# Editing a minibinder against Late expression factor 11

The target was Late expression factor 11, from Halobacteria.

Target sequence: MTEYGNSEQERQQRDFETVVEAVLRDAVELFESQKHTNLTTLHRAKDKFVTYAIDMYAVQSVSCEIVDKPANPRLIIEKRAVNMFKQRYNNHNNNGTDIPLS

Starting binder sequence: MSEEEDLEIFEELLEEIARLFEELEYEIETGIGSVGEFKRLLKEIARELQKARAYAREGRREEFYREMREIRNLLEEVKEYERRERRRRRR

Predicted starting complex, target first:
């Protein structure tokens, strides 16, 4: 529960869902820019993707006040990043569909 | 390809900064000591990181490396400040 309710605080506040969505989108963009690299080690690519998301969240938590945080924000970010990576990169590889690697 | 090297360097620095932020998180959240000065420096580091990322995305290598150097200078300031604060708490 926040004690502040004025509009100026909204400029400095970001809710957890918005921050995580932005961080994950940034992580996708970063790893897509590395698409000249083959999928040589899928586990390593997943680990780097997840680590980047967690690291950028830590940076955002310093930049702004994050509200509506769950009890275990790092765990939730980790699970969402893993799921997003699997849906975006594993499913495309496994199904032989377009891979956002270009 | 220099773009891949730039991103790798960025990721290494980001990891270093994130670990520093996590180590200082207790001091930041509890308000022990000179949290205001830590917060200001850390916010500046975060802002400069986003600039460096944008420069890397745009392929502006000179600006990217200039920002990376600035970030490392700010990191040194934070580490020096942290070291001084720990000595003061000893009193």
């Amino acid at each position: 529960m926040t004690e502040y309710g004025n509009s100026e605080q909204e400029r400095q506040q970001r809710d957890f869902e918005t921050v995580v969505e932005a961080v994950l989108r940034d992580a996708v963009e970063l790893f897509e820019s590395q698409k000249h690299t083959n999928l040589t080690t899928l586990h390593r690519a997943k680990d780097k993707f997840v680590t980047y998301a967690i690291d950028m969240y830590a940076v955002q938590s310093v930049s702004c006040e994050i509200v509506d945080k769950p009890a275990n924000p790092r765990l939730i970010i980790e699970k969402r990043a893993v799921n997003m990576f699997k849906q975006r990169y594993n499913n495309h590889n496994n199904n032989g569909t377009d891979i956002p690697l270009s | 390809m220099s773009e891949e090297e730039d991103l790798e360097i960025f990721e290494e620095l980001l990891e270093e900064i994130a670990r520093l932020f996590e180590e200082l998180e207790y001091e930041i959240e509890t308000g022990i000591g000179s949290v205001g000065e830590f917060k200001r420096l850390l916010k500046e580091i975060a802002r400069e990181l986003q600039k460096a990322r944008a420069y890397a995305r745009e392929g502006r290598r000179e600006e990217f490396y200039r920002e990376m150097r600035e970030i490392r200078n700010l990191l040194e300031e934070v580490k020096e400040y942290e070291r001084r604060e720990r000595r003061r708490r000893r009193r």

All structures and binding outcomes described here were computed rather than measured.

## 1. Leu42Tyr and Arg57Tyr

On this prediction, Leu42Tyr with Arg57Tyr would make binding far weaker than in the starting design, which remained the parent sequence. On the binder's second helix, Leu42 had grazed target Val62, and Arg57 had formed a salt bridge with target Glu29. The variant could not be placed reliably. The bulky rings may have fitted poorly, but neither could be blamed alone.

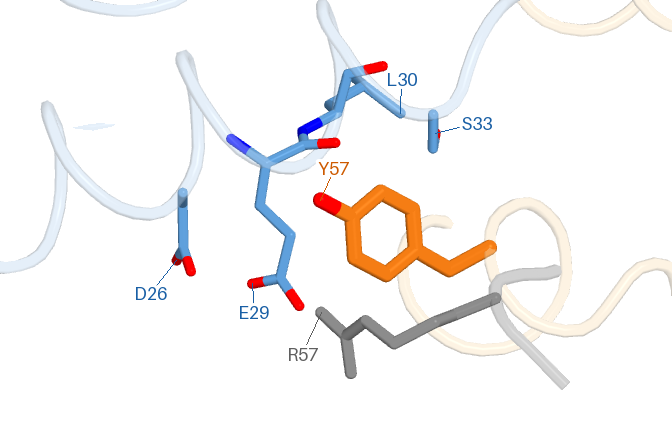
Arg57Tyr near target Asp26, Glu29, Leu30 and Ser33, with the old side chain gray, the new one orange and target residues blue. Throughout, dashed lines are the polar contacts of just the one model drawn; the description keeps to bonds found in a majority of the models.

## 2. Glu3Met and Glu4Ala

Glu3Met with Glu4Ala was flagged for a predicted affinity gain, and this variant became the parent sequence. Early in the binder's first helix, position 3 lost a faint contact with target Ser33, while position 4 went from brushing target His36 to brushing Gln34 and Thr37. Target Gln34 gained packing from binder Leu7 but lost its hydrogen bond with binder Glu11. These small shifts did not clearly explain the gain.

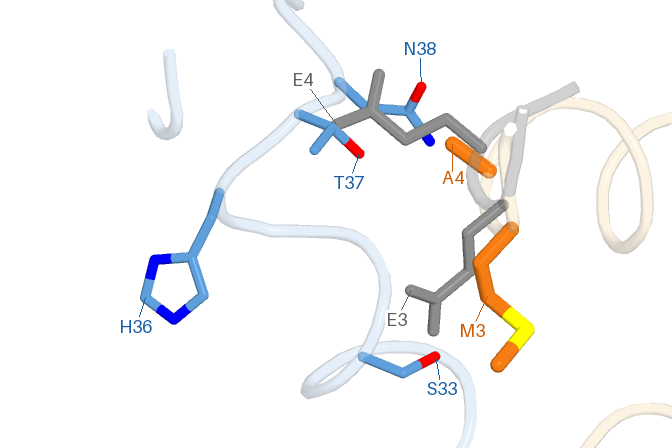
Glu4Ala and Glu3Met beside target Ser33, His36, Thr37 and Asn38.

## 3. Leu7Asn and Arg57Glu

Edited by Leu7Asn and Arg57Glu, the binder was predicted to bind far less strongly, and both edits were dropped. Binder Leu7 had rested against target Leu30 and Gln34, while binder Arg57 had paired with target Asp26 and Glu29. No dependable pose emerged. Plausibly, asparagine was too polar for that packing, and glutamate was repelled by the target's acids.

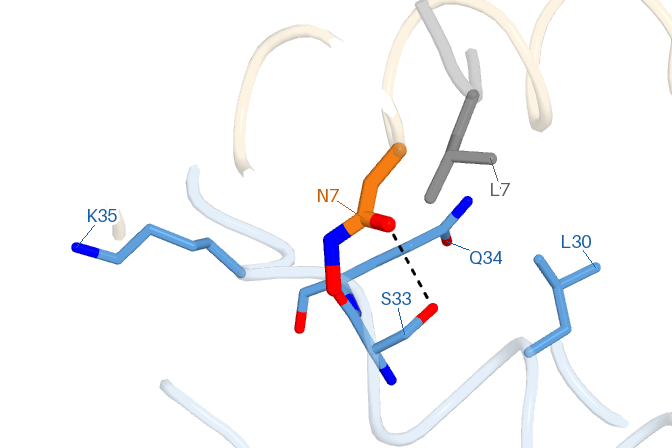
Leu7Asn with target Leu30, Ser33, Gln34 and Lys35.

## 4. Glu15Lys and Leu42Ser

The computed effect of Glu15Lys with Leu42Ser was roughly neutral, so the parent sequence stayed. Before and after, binder positions 15 and 42 only skimmed target Asp55 and Val62, respectively, which may explain the tolerance. Binder Arg53 lost its salt bridge to target Glu29 without an evident net cost.

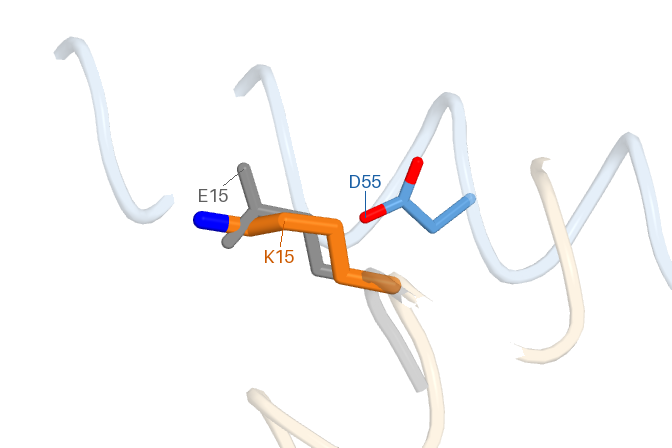
Glu15Lys next to target Asp55.

## 5. Leu14Ala and Ala56Leu

For Leu14Ala with Ala56Leu, predicted affinity improved over the parent sequence, and both edits were carried forward. Binder Leu14 had packed against target Tyr52, Asp55 and Met56, whereas alanine just reached Asp55 and Met56. Binder position 56 made no stable contact in either form. Elsewhere, binder Glu15 settled onto target Asp55, and binder Leu49 onto target Met56. A smaller residue at 14 perhaps let the helices sit closer, though neither edit was tested alone.

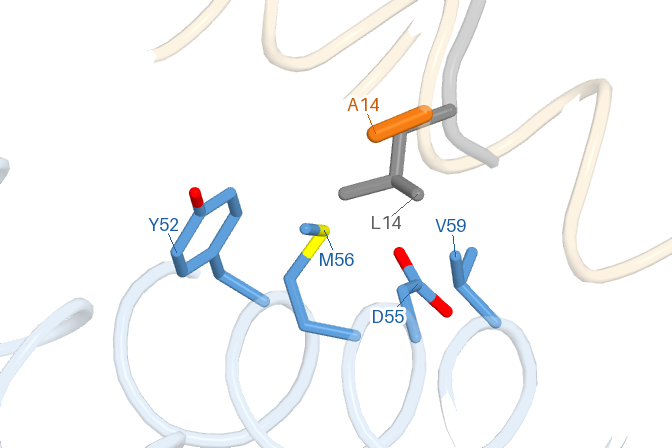
Leu14Ala facing target Tyr52, Asp55, Met56 and Val59.

## 6. Lys39Leu and Lys43Met

For the Lys39Leu and Lys43Met variant, expected binding was far weaker than the parent sequence's, and it was set aside. Both lysines, on the binder's second helix, had lain near the like charge of target Arg11. Removing that repulsion would ordinarily seem helpful, yet the variant had no convincing placement. The contacts did not explain this result.

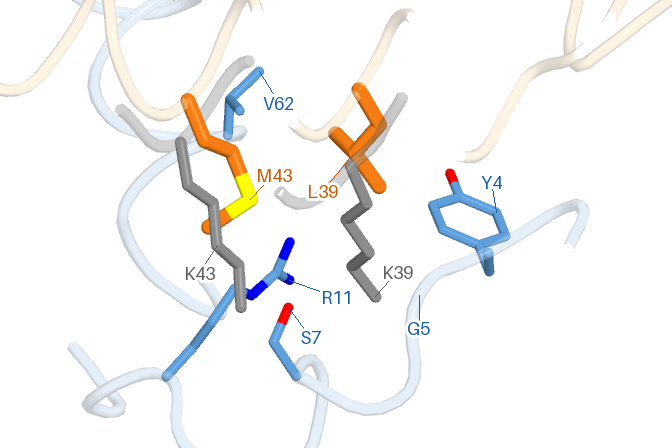
Lys43Met and Lys39Leu near target Tyr4, Gly5, Ser7, Arg11 and Val62.

## 7. Glu15Ala, Leu42Ile and Gln50Val

As modelled, Glu15Ala, Leu42Ile and Gln50Val made binding far weaker, and none was kept. Binder Ile42 packed more closely on target Val62, but binder Ala15 scarcely reached target Asp55, and position 50 lost light contacts with target Met56 and Val59. The salt bridge from binder Glu11 to target Lys48 also disappeared. These losses may have outweighed any relief from removing an acid beside target Asp55.

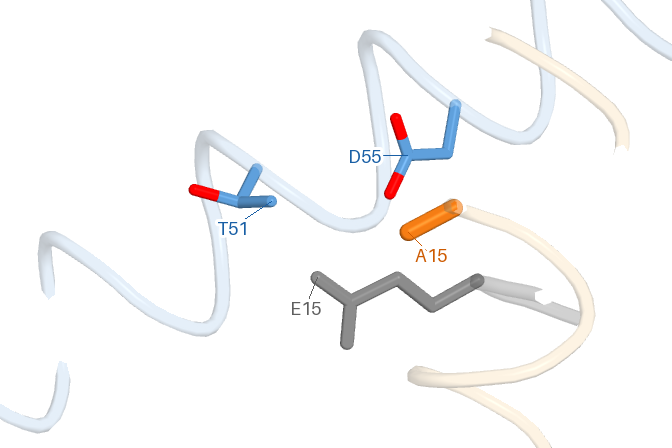
Glu15Ala beside target Thr51 and Asp55.

## 8. Leu7Lys, Ala18Tyr and Arg53Asn

Leu7Lys, Ala18Tyr and Arg53Asn were flagged for a large predicted affinity loss and discarded. With no trustworthy pose, only the old contacts offered clues. Lysine put a charge where binder Leu7 had met target Leu30 and Gln34, and tyrosine added bulk where binder Ala18 had fitted against target Asp55. Asparagine could not reproduce binder Arg53's salt bridges with target Asp26 and Glu29. Any of these might have contributed.

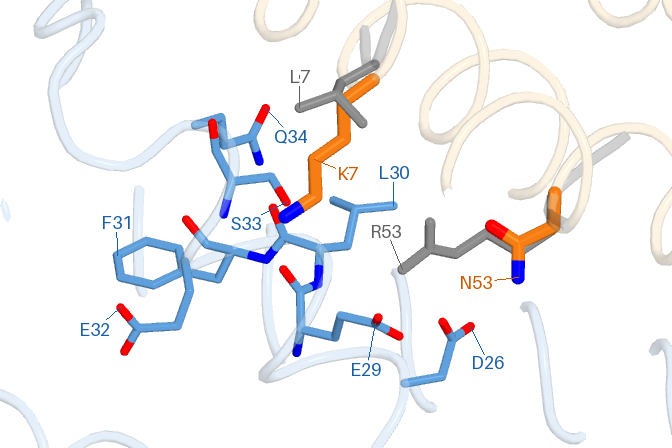
Arg53Asn and Leu7Lys laid onto the parent sequence's pose, near target Asp26, Glu29, Leu30 and Gln34.

## 9. Lys39Phe and Arg57Asp

With Lys39Phe and Arg57Asp, the binder was expected to bind far less strongly, so the parent sequence stood. Binder Lys39 had been near target Arg11, and binder Arg57 had bridged to target Asp26 and Glu29. The variant could not be positioned with confidence. Aspartate facing those acids was a plausible cause, although replacing Lys39 had also accompanied the loss in variant 6.

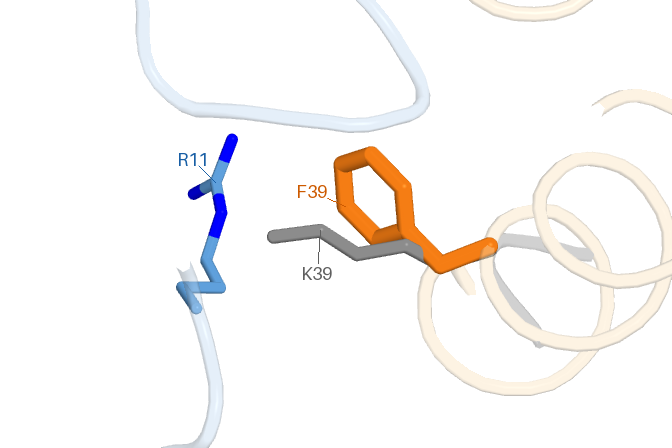
Lys39Phe laid onto the parent sequence's pose, beside target Arg11.

## 10. Ile9Met, Glu11Leu and Arg57Ile

The predicted effect of Ile9Met, Glu11Leu and Arg57Ile was an improvement, and all three entered the parent sequence. Binder position 9 had no lasting target contact before or after. Binder Glu11 had packed on target Leu30 and paired with Lys48; leucine instead lay against target Phe31, Lys48 and Tyr52. Binder position 57 traded its salt bridges for packing across target Glu29, Leu30 and Ser33.

Binder Ala14, Glu22 and Leu42 also gained packing on target Tyr52, Ala58 and Val62, respectively. Exposed salt bridges compete with water and often contribute little, so covering nonpolar surface may have been worth more. No single edit could be credited.

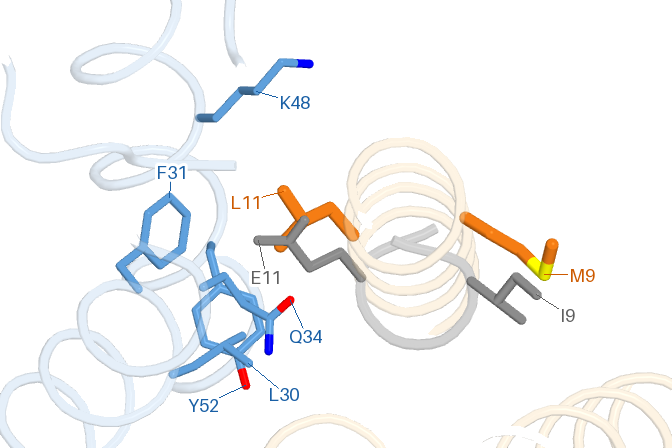
Glu11Leu and Ile9Met with target Leu30, Phe31, Gln34, Lys48 and Tyr52.

## 11. Glu25Arg and Arg47Tyr

With Glu25Arg and Arg47Tyr, computed affinity showed no real departure from the parent sequence, which was retained. Binder position 25 let go of target Val62, while position 47 remained without a stable partner. Binder Glu22's salt bridge to target Arg74 and binder Lys43's packing on target Ser63 also went, suggesting that these contacts mattered little.

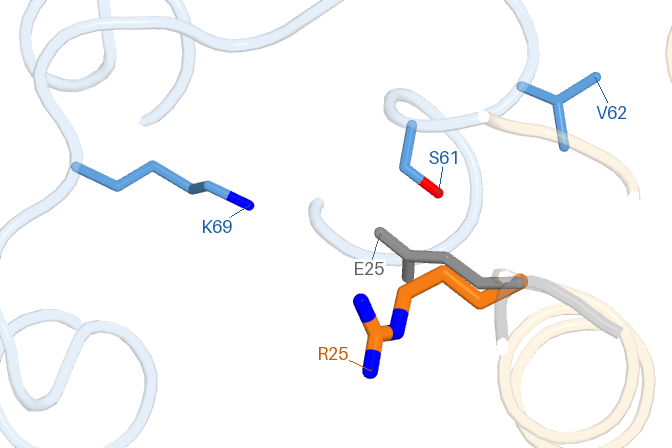
Glu25Arg near target Ser61, Val62 and Lys69.

## 12. Glu8His, Leu11Arg and Ala18Gln

For the Glu8His, Leu11Arg and Ala18Gln variant, expected binding was far weaker, and it was not adopted. The binder took a different pose. Its position 8 lost a salt bridge to target Lys48, and position 18 left target Asp55 to graze Ser61 and Val62. Binder Arg11 paired with target Asp55 but approached the like charge of target Arg74. The new bridge probably could not repay the lost packing on target Phe31 and Tyr52.

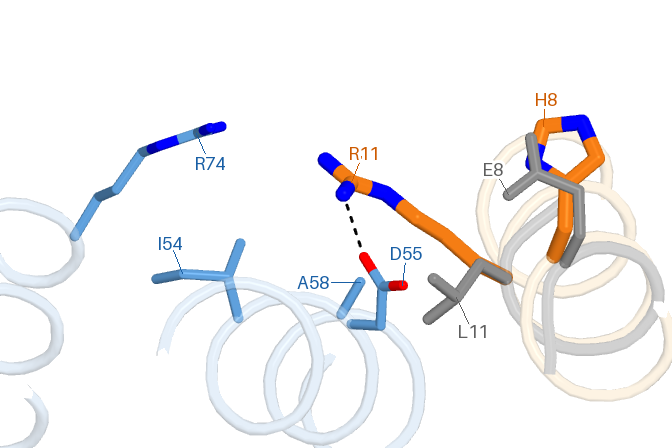
Leu11Arg and Glu8His near target Ile54, Asp55, Ala58 and Arg74, with the old binder laid onto the new pose.

## 13. Leu11Ile, Gln50Ile and Leu56Ala

On this prediction, Leu11Ile, Gln50Ile and Leu56Ala would make binding far weaker, so they were dropped. Binder Ile11 still met target Phe31 and Tyr52, exchanging Lys48 for Leu30, and binder position 50 kept only a faint touch on target Gln60. In the parent sequence, Leu56 had come to pack on target Leu30 and Gln34, with a backbone hydrogen bond to the latter; alanine kept none of this. Binder Glu22 and Ile57 also lost packing on target Ala58 and Ser33, respectively. Shortening position 56 was a plausible but unisolated cause.

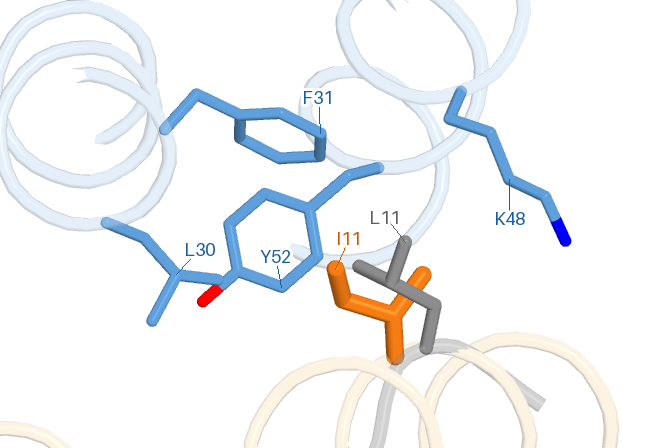
Leu11Ile among target Leu30, Phe31, Lys48 and Tyr52.

## 14. Glu8Lys, Leu11Ala and Leu49Lys

Glu8Lys, Leu11Ala and Leu49Lys drew a flag for a large computed affinity loss and were left behind. No reliable complex was found, and each edit had a possible cost. Binder Lys8 reversed the charge that had paired with target Lys48, and binder Ala11 offered little to cover target Phe31 and Tyr52. Binder Lys49 placed a charge where leucine had met the nonpolar target Met56.

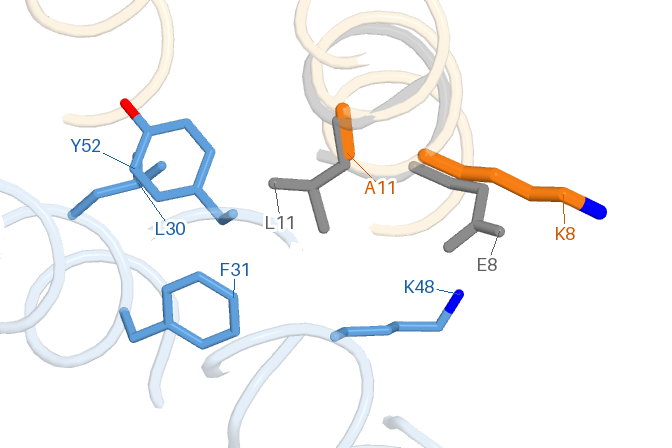
Leu11Ala and Glu8Lys laid onto the parent sequence's pose, with target Leu30, Phe31, Lys48 and Tyr52.

## 15. Ala4Trp and Arg53Lys

Edited by Ala4Trp and Arg53Lys, the binder was predicted to bind about as strongly, leaving the parent sequence unchanged. Binder Lys53 preserved the salt bridges to target Asp26 and Glu29, though not the hydrogen bond to the Asp26 backbone, suggesting that charge was the main requirement. Binder Trp4 reached target Leu39 and Lys48, while binder Lys43 and Leu56 lost packing on target Ser63 and Leu30, respectively. Gains and losses may have cancelled.

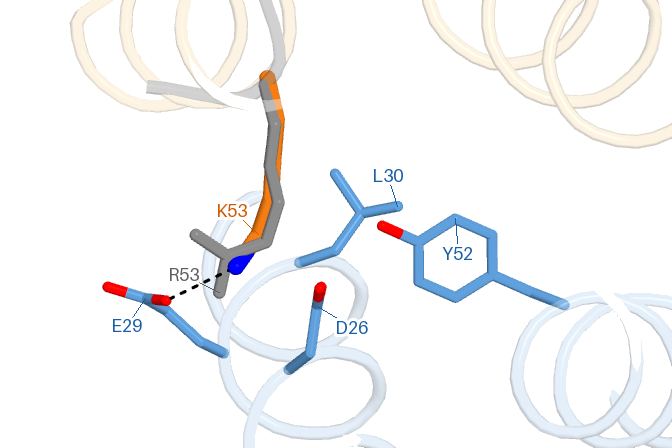
Arg53Lys with target Asp26, Glu29, Leu30 and Tyr52.

## 16. Glu25Gln, Arg40Met and Leu56Glu

The modelled effect of Glu25Gln, Arg40Met and Leu56Glu on binding was a large reduction, and none was retained. Binder position 25 swapped packing on target Val62 for a hydrogen bond to Ser61, and binder position 40 stayed without a steady partner. Binder Glu56 lost leucine's hold on target Leu30 and Gln34. Binder Phe10, Leu11 and Ala14 also came away from target Leu30, Phe31 and Tyr52, respectively, although binder Arg53 gained packing on Leu30. An acid at 56 may have unsettled this nonpolar patch.

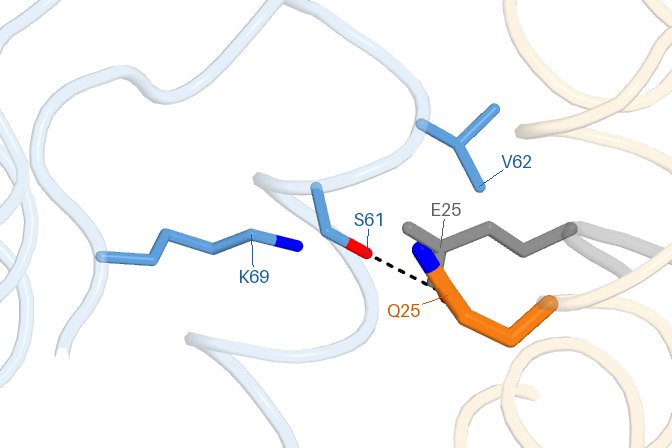
Glu25Gln beside target Ser61, Val62 and Lys69.

## 17. Leu11Val and Ala14Gly

For Leu11Val with Ala14Gly, predicted affinity declined from that of the parent sequence, which stayed in place. Binder Val11 kept target Phe31 and Tyr52 but lost Lys48, and binder Gly14 no longer packed on Tyr52. Binder Leu7 picked up target Phe31, and the salt bridge with target Lys48 passed from binder Glu8 to Glu12. Thinner packing and glycine's tendency to destabilize helices could both have contributed.

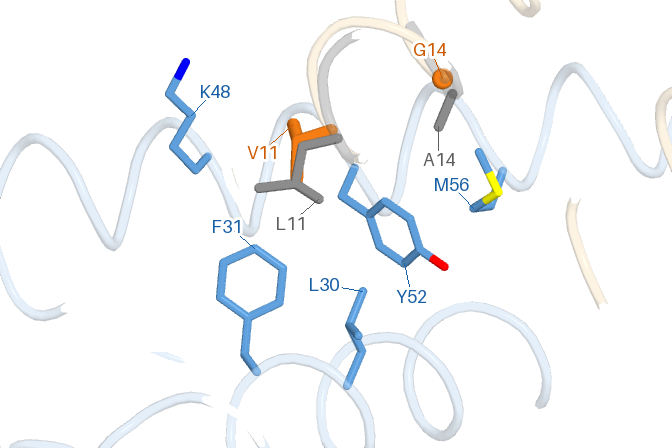
Leu11Val and Ala14Gly facing target Leu30, Phe31, Lys48, Tyr52 and Met56.

## 18. Arg47Leu and Leu56Arg

For the Arg47Leu and Leu56Arg variant, expected binding was about on par with the parent sequence's, and it was not taken forward. Binder position 47 again made no stable contact, and binder Lys43 slipped off target Ser63. Binder Arg56 kept leucine's contacts with target Leu30 and Gln34 and added a hydrogen bond to Gln34. Arginine's long hydrocarbon stem probably stood in for leucine.

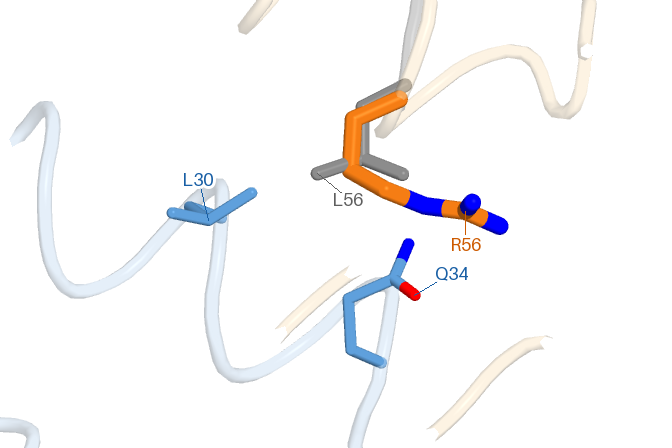
Leu56Arg against target Leu30 and Gln34.

## 19. Glu25Asp, Lys43Arg and Arg47Gln

As predicted here, Glu25Asp, Lys43Arg and Arg47Gln would make binding little different, and they were not kept. The shorter binder Asp25 lost target Val62, while binder position 43 moved from target Ser63 onto Val62, near the like charge of target Arg11. Binder position 47 remained unengaged. This end of the interface seemed to tolerate conservative edits.

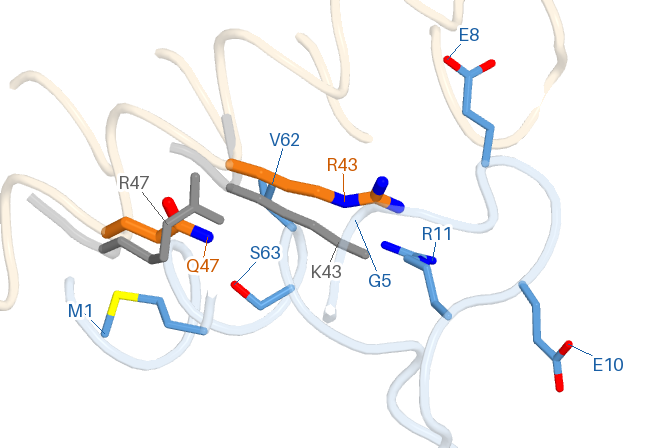
Lys43Arg and Arg47Gln with target residues including Arg11, Val62 and Ser63.

## The resulting design

The best design was variant 10, predicted to bind far better than the start. It carried Glu3Met, Glu4Ala, Ile9Met, Glu11Leu, Leu14Ala, Ala56Leu and Arg57Ile.

Final binder sequence: MSMAEDLEMFLELAEEIARLFEELEYEIETGIGSVGEFKRLLKEIARELQKARAYLIEGRREEFYREMREIRNLLEEVKEYERRERRRRRR

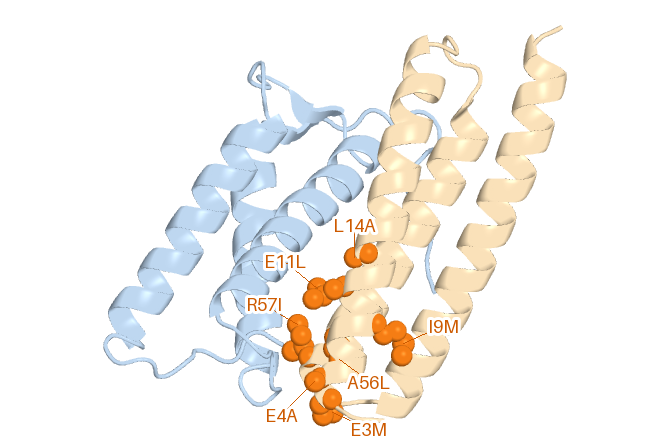
The whole final complex, with the target pale blue, the binder pale orange and side chains that differ from the start as orange spheres.

## What this target wants from a binder

Because edits always came in groups, each positional preference was an inference. The predictions favored nonpolar cover over target Leu30, Phe31, Tyr52 and Met56, supplied by binder Leu7, Phe10, Leu11, Leu49, Leu56 and Ile57, with binder Phe21 extending it to target Val59 and Val62. On the binder, they favored leucine at 11, small alanines at 14 and 18, and a side chain at 56 able to pack, either leucine or arginine.

Around that packing, they favored arginine or lysine at binder position 53, facing target Asp26 and Glu29, and a binder acid such as Glu8 near target Lys48. Binder position 47 varied freely, and position 25 accepted arginine or aspartate.

The predictions argued against acids at binder positions 56 and 57, polar or charged replacements at 7, 11 and 49, shrinking Leu11, glycine at 14, and bulk at 18. They also favored leaving binder Lys39 in place, although its contacts did not reveal why.